Designing a nanobody against a Pyrodictiaceae nucleotidyl transferase

The surface this nanobody covers combines one face of a helix with neighbouring strands and loops, and mixes hydrophobic and charged side chains. It belongs to the target, a polymerase nucleotidyl transferase domain-containing protein from Pyrodictiaceae. Every structure and outcome here is a computer's prediction, and none is a laboratory measurement.

Target sequence: MSRSYSDVLLEVMLERASLLKSWRQLVKKAVDAIKEVCPEAHVYITGSIVKGEWIAASDIDLIIVLTREPDMREAARIIEHVWKKLGLLHTHPLEIHVTGPEGLERYKRKGVLVQLA

Starting nanobody: QVQLVESGGGLVQPGGSLRLSCAASGSITPPLEMGWYRQAPGEQRESVASMAIPGFIDYADSVKGRFTISRDNAKNTVALQMNSLKPEDTAVYYCHAWTMVNANEVDYWGQGTQVTVSS

Predicted structure:
């Protein structure tokens, strides 16, 4: 029940080191999964951005950009497919977003995006 | 095409410092991972430091606390600040980048820059 602050901090640091060790595999699986369901989508990845000082080290945002703005049902179907293919635990810091061209521009203003596909 | 160009190598006395820099040229977004490898004569190339977007960093145990990696993603550059240098740090240091281009993995390597730590 009561864990020290130092124990919690150490767990966060170990989790982040583990993410780097699997980073390339995660990226490859994500692109493959997206191309199965959305072959014409553009795919970007980024992390959480804290203005002016930090890259938020635990969050990874996978951004799937369709040619038109998706409705909620289409977005949910795509997210579910990708999530299942990646096989990640619910505690994994990956977030999956499906958007269109307008959404992409908003993400570009918030931080650095790396295009995968 | 992406090309990596290193600079900052040289000869330094033990305990000294050097800063390596690497610029990526070509029309790409920032690479998913940039870092530094090194290779001493007769040895295998080994990872020294790497930094991935979104900021994950890894160092070889032998350099922790002495070397610091940094990236400027807007300029597609990576740097390695090398402090408290030891003779065993003598090697050719290679800039490395890993990314995806059209859904395919790509590795890029620089030409290498010599670092010599000697009395």
């Amino acid at each position: 029940m009561s864990r020290s602050y130092s124990d919690v901090l150490l767990e966060v640091m170990l989790e982040r080191a583990s993410l780097l060790k699997s980073w390339r595999q995660l990226v490859k699986k994500a692109v493959d999964a997206i191309k199965e369901v959305c072959p014409e989508a553009h795919v970007y990845i980024t992390g959480s951005i804290v203005k002016g000082e930090w890259i938020a080290a635990s969050d990874i945002d996978l951004i799937i950009v369709l040619t038109r703005e998706p409705d909620m049902r289409e977005a949910a179907r795509i997210i579910e497919h990708v999530w299942k293919k990646l096989g990640l635990l619910h505690t994994h810091p990956l977030e999956i977003h499906v958007t269109g061209p307008e959404g992409l521009e908003r993400y570009k203003r918030k931080g650095v995006l790396v295009q995968l596909a | 095409q992406v090309q990596l160009v290193e600079s900052g190598g040289g000869l330094v006395q033990p305990g000294g410092s050097l800063r390596l820099s690497c610029a990526a040229s070509g029309s790409i977004t920032p690479p998913l991972e940039m870092g530094w490898y090194r290779q001493a004569p007769g040895e295998q190339r080994e990872s020294v430091a790497s930094m991935a977007i979104p900021g994950f960093i890894d160092y070889a145990d032998s350099v922790k606390g002495r070397f610091t990696i940094s990236r400027d993603n807007a300029k597609n550059t990576v740097a390695l600040q090398m402090n408290s240098l030891k003779p065993e740090d003598t090697a050719v240091y290679y800039c490395h980048a890993w990314t995806m281009v059209n859904a395919n993995e790509v590795d890029y390597w620089g030409q290498g820059t010599q670092v010599t730590v000697s009395s």

Numbering runs sequentially along each chain, without an antibody scheme. Replacements are always in the binder, and target residues are marked as such. Each candidate is made from, and compared with, the best design so far, called the current lead.

1. Problem: What follows from P to T at position 30 (CDR1) with I to L at position 57 (CDR2)? P30 grazes target V112, L113 and V114, and I57 brushes target L20. Solution: The predicted effect is neutral, and the lead stays. T30 only skims target V114 and L57 has no lasting contact, so probably little was at stake.

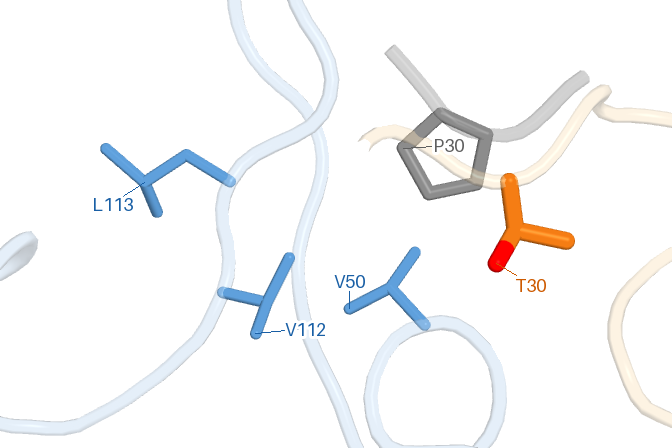
P to T at position 30 near target V112 and L113, with the old side chain gray, the new one orange and target residues blue. Dashes in these pictures mark polar contacts in a single prediction; the text goes by what most predictions agree on, which may be fewer bonds.

2. Problem: How does T to I at position 29 (CDR1) fare with E to R at position 105 (CDR3)? T29 lightly meets target L113, V114 and Q115, while E105 rests against target K28. Solution: The candidate underperforms badly in silico, with no reliable placement on the target. Arginine may repel target K28, though neither replacement is tested alone.

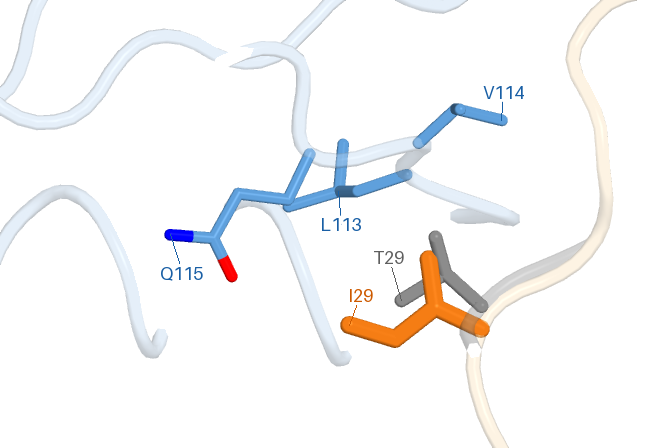
T to I at position 29, overlaid on the earlier pose, near target L113, V114 and Q115.

3. Problem: What does F to H at position 56 (CDR2) do? F56 lies against target L20, W23 and I60. Solution: It is expected to hurt. H56 keeps target L20 and reaches K21 but leaves W23 and I60. The more polar ring probably suits this greasy patch less well.

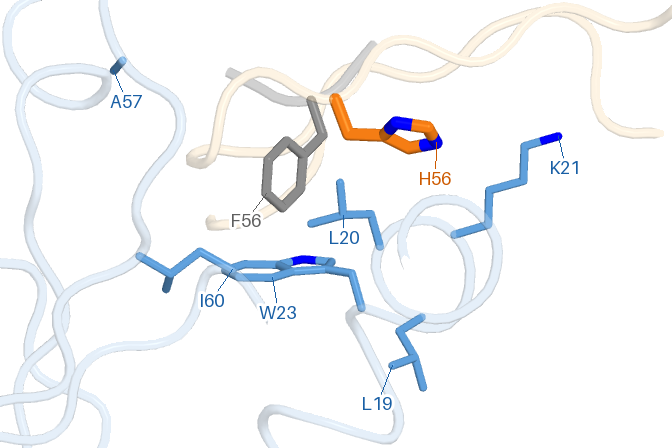
F to H at position 56 among target L20, K21, W23 and I60.

4. Problem: What about I to M at position 57, where isoleucine just reaches target L20? Solution: The candidate draws level in silico and is not kept. M57 makes no stable contact, suggesting that this position contributes little.

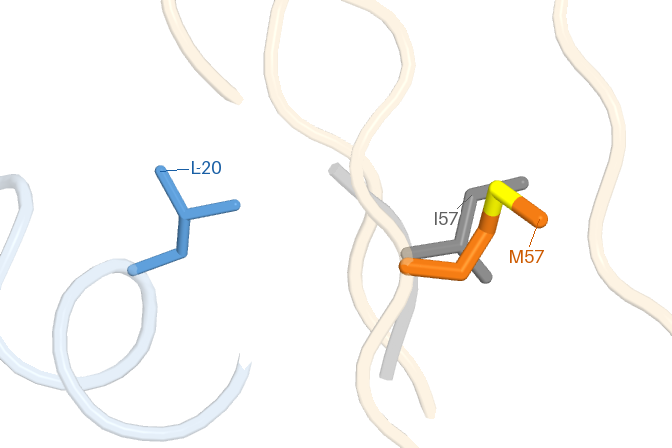
I to M at position 57 beside target L20.

5. Problem: What comes of F to V at position 56 with I to T at position 57? F56 covers target L20, W23 and I60, and I57 grazes L20. Solution: The pair is expected neither to help nor to hurt, and the lead stands. V56 holds only target L20, which T57 brushes. Since valine also gives up target W23 and I60, histidine's earlier cost may reflect polarity more than lost contacts.

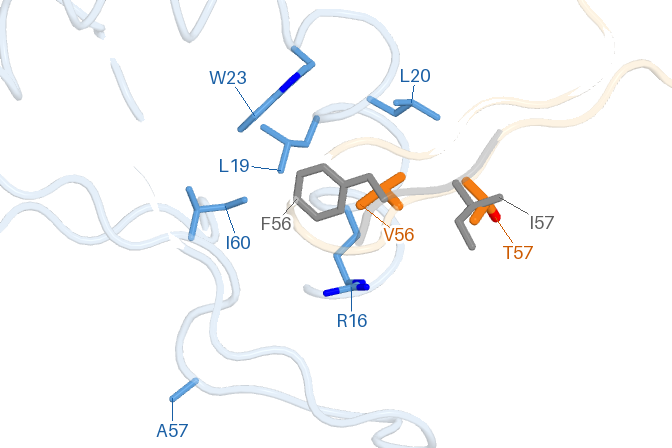
F to V at position 56 and I to T at position 57, near target L20, W23 and I60.

6. Problem: How does F to Y at position 56 combine with W to Y at position 98 (CDR3)? F56 contacts target L20, W23 and I60, and W98 lies on target R24 and V27. Solution: The predicted effect is positive, and this candidate becomes the current lead. Y56 sits against target W23, and Y98 against W23 and R24. Elsewhere, binder L32 gains target I45, binder E33 gains target W23, and binder M100 gains target K28. The loops may settle more closely around the helix, but neither tyrosine can be credited alone.

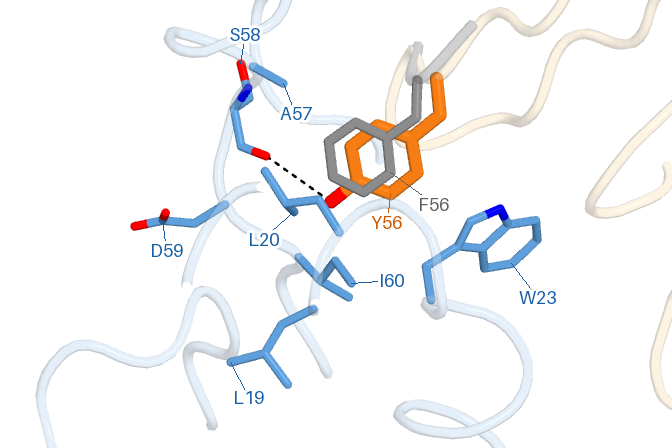
F to Y at position 56 near target L20, W23 and I60.

7. Problem: What happens with L to F at position 32 (CDR1) and A to V at position 103 (CDR3)? L32 nestles among target W23, I45 and L116. The A103 backbone hydrogen-bonds to target K28 and to the backbone of target L116. Solution: The predicted effect is strongly negative, and no dependable binding arrangement emerges. Both side chains grow, so either might crowd a snug site.

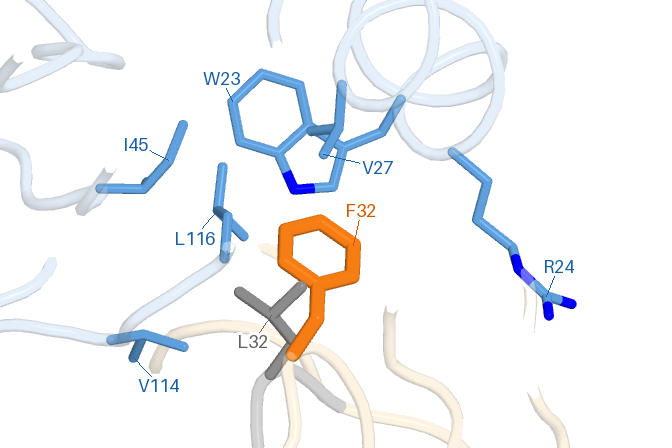
L to F at position 32 near target W23, I45 and L116.

8. Problem: What is the effect of P to F at position 54 (CDR2)? In the current lead, P54 only skims target S48, S58 and I60. Solution: The candidate outperforms the lead in silico and takes its place. F54 presses against target W23, I45 and I60, while binder L32 lets go of I45. The large nonpolar ring likely fills a hydrophobic hollow that proline left open.

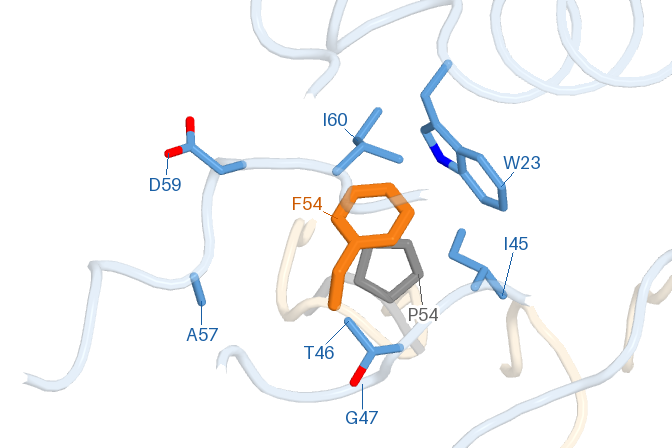
P to F at position 54 among target W23, I45 and I60.

9. Problem: How does M to I at position 100 (CDR3) compare? M100 spans target V27, K28 and L116. Solution: The predicted effect is negligible, so methionine stays. I100 retains only target L116, but binder N102 gains a backbone-to-backbone hydrogen bond with that residue, perhaps offsetting the lost packing.

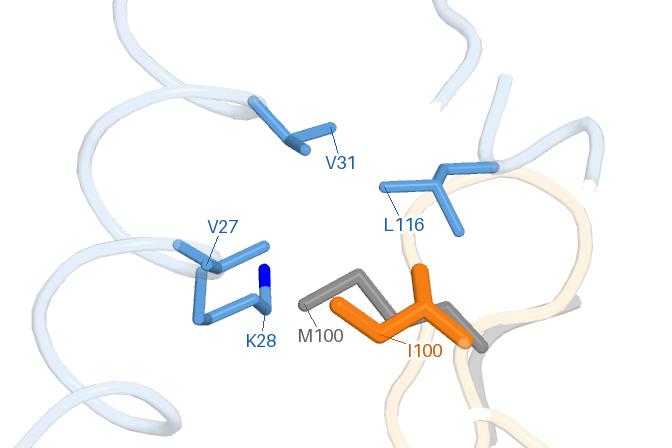
M to I at position 100 near target V27, K28 and L116.

10. Problem: What results from F to Y at position 54 with V to T at position 101 (CDR3)? F54 contacts target W23, I45 and I60, and V101 grazes target L116. Solution: The pair is expected to hurt greatly. Y54 keeps only target I45, T101 still grazes target L116, and binder M100 shifts from target V27 to V31. The hollow may accommodate a hydroxyl poorly, although threonine could share the blame.

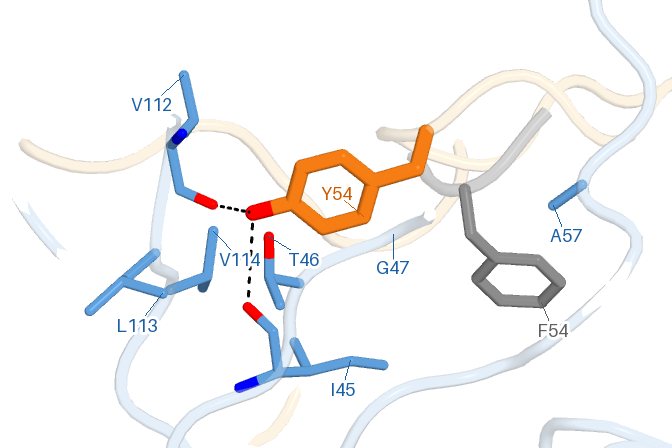
F to Y at position 54 near target I45, G47 and V114.

11. Problem: How do I to D at position 53 (CDR2) and T to N at position 99 (CDR3) fare? I53 lies against target G47, and T99 brushes target V114. Solution: This candidate underperforms by a wide margin in silico, and its position on the target is unresolved. Burying a charge against glycine could be costly, but the two effects cannot be separated.

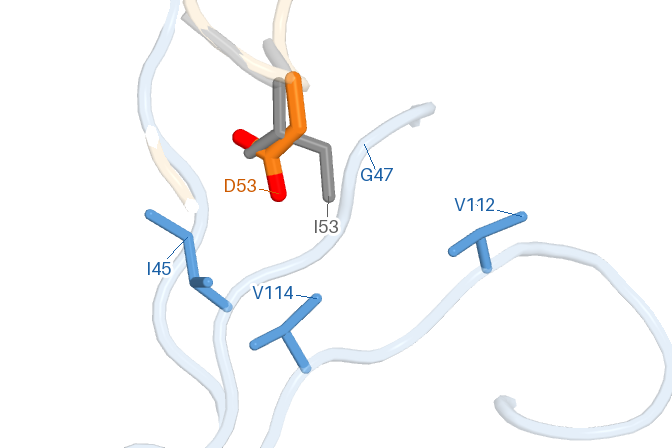
I to D at position 53, overlaid on the earlier pose, near target I45, G47 and V114.

12. Problem: What does F to L at position 54 do, where the ring meets target W23, I45 and I60? Solution: The predicted effect is negative. L54 touches the same residues, so the contacts alone do not explain it. A broad, flat ring may simply fill the space better.

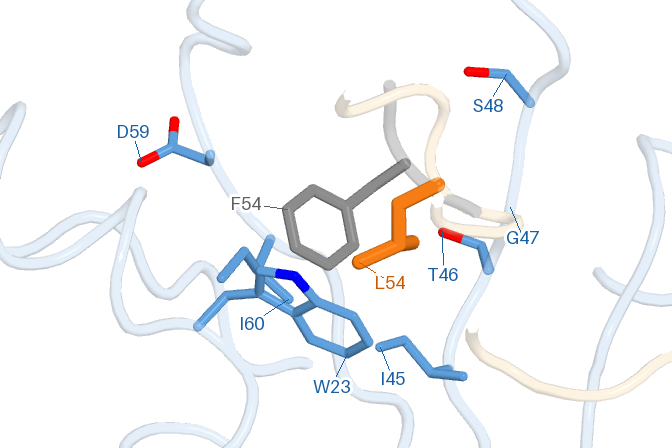
F to L at position 54 among target W23, I45 and I60.

13. Problem: What about F to A at position 54 with D to Y at position 58 (CDR2)? F54 sits among target W23, I45 and I60, and D58 forms a salt bridge with target K21. Solution: Together they are expected to hurt severely. A54 makes just a backbone hydrogen bond to target S58, Y58 finds no lasting partner, and binder Y56 loses target W23. Both the emptied hollow and the broken charge pair are plausible causes.

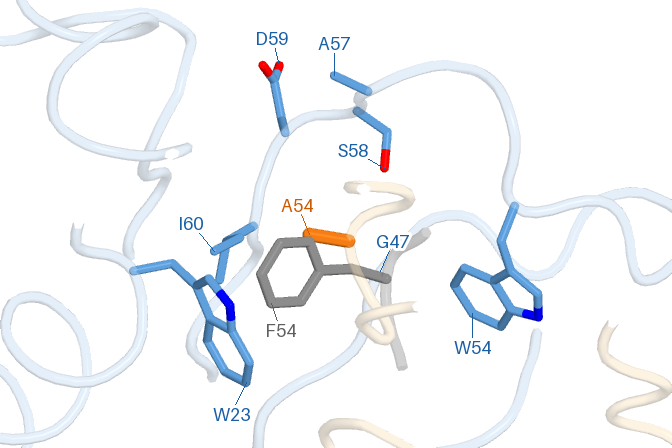
F to A at position 54 near target W23, S58 and I60.

14. Problem: What follows from E to L at position 33 (CDR1)? E33 leans on target W23 and forms a salt bridge with target R24. Solution: The predicted effect is sharply negative, with no trustworthy fit to the target. Leucine cannot pair with arginine, so this lone replacement suggests that the salt bridge anchors the interface.

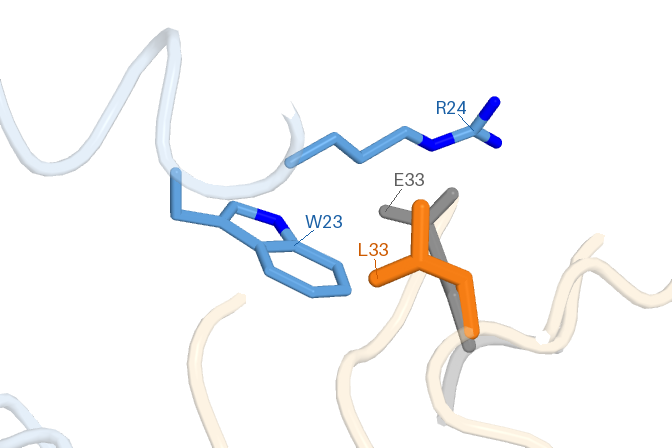
E to L at position 33, overlaid on the earlier pose, beside target W23 and R24.

15. Problem: How does Y to F at position 56 fare with M to I at position 100? Y56 now contacts target L20, K21 and W23, and M100 contacts target V27, K28 and L116. Solution: The result is a tie in silico, and the lead is unchanged. F56 keeps tyrosine's partners, I100 holds only target L116, and binder N102 again bonds to the L116 backbone. The hydroxyl at position 56 seems dispensable here.

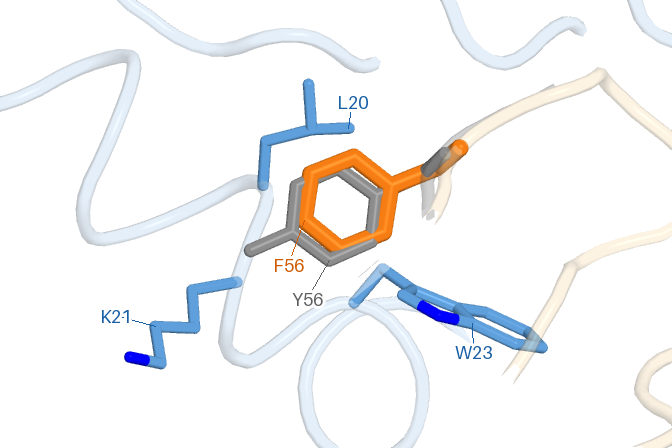
Y to F at position 56 beside target L20, K21 and W23.

16. Problem: What comes of Y to W at position 98 with M to I at position 100? Y98 rests on target W23 and R24, and M100 on target V27, K28 and L116. Solution: No real change is expected, and the lead remains. W98 keeps the same partners, and I100 touches target K28 and L116. Binder E33 adds packing against target R24 and binder N102 bonds to the target L116 backbone, while binder F54 loses target I45. Either ring apparently serves at position 98.

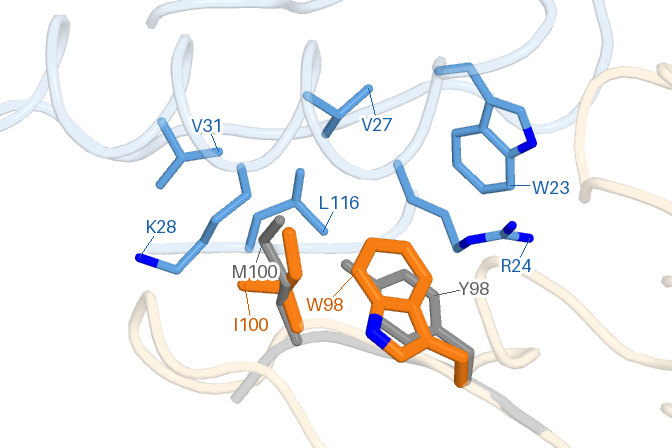
Y to W at position 98 and M to I at position 100, near target W23, R24, K28 and L116.

The best design overall is candidate 8, which carries P to F at position 54, F to Y at position 56 and W to Y at position 98. It far outperforms the start in silico, though its modelled interface is only moderately certain.

Final nanobody: QVQLVESGGGLVQPGGSLRLSCAASGSITPPLEMGWYRQAPGEQRESVASMAIFGYIDYADSVKGRFTISRDNAKNTVALQMNSLKPEDTAVYYCHAYTMVNANEVDYWGQGTQVTVSS

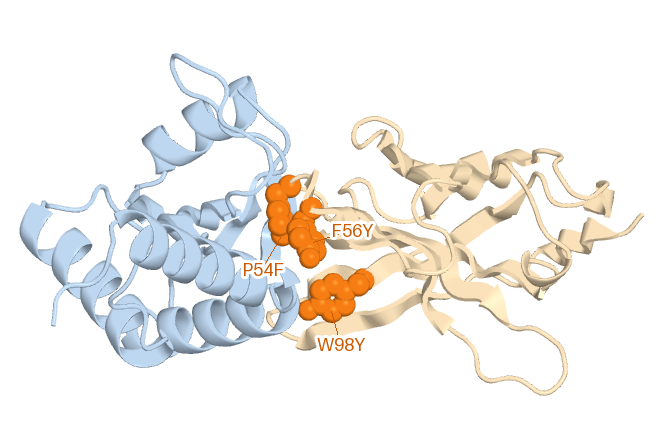
The whole final complex, with the target pale blue, the binder pale orange and the side chains that differ from the start as orange spheres.

What does this target want? The predictions favor a binder that surrounds target W23, here through positions 32, 33, 52, 54, 56 and 98. The clearest preferences are phenylalanine at 54, against target W23, I45 and I60, and glutamate at 33, paired with target R24. Positions 56 and 98 do well with aromatic rings, although valine is tolerated at 56 in an earlier background. Position 100 accepts methionine or isoleucine against target L116, and position 57 is permissive.

The modelled interface also pairs binder D58 with target K21 and binder D107 with target R24, places binder E105 against target K28, and bonds the binder A103 backbone to target L116. The predictions disfavor leucine at 33 or 54 and histidine at 56. On the weaker evidence of paired replacements, they also argue against tyrosine or alanine at 54, extra bulk at 32 or 103, a negative charge at 53, and giving up the acidic side chains at 58 or 105.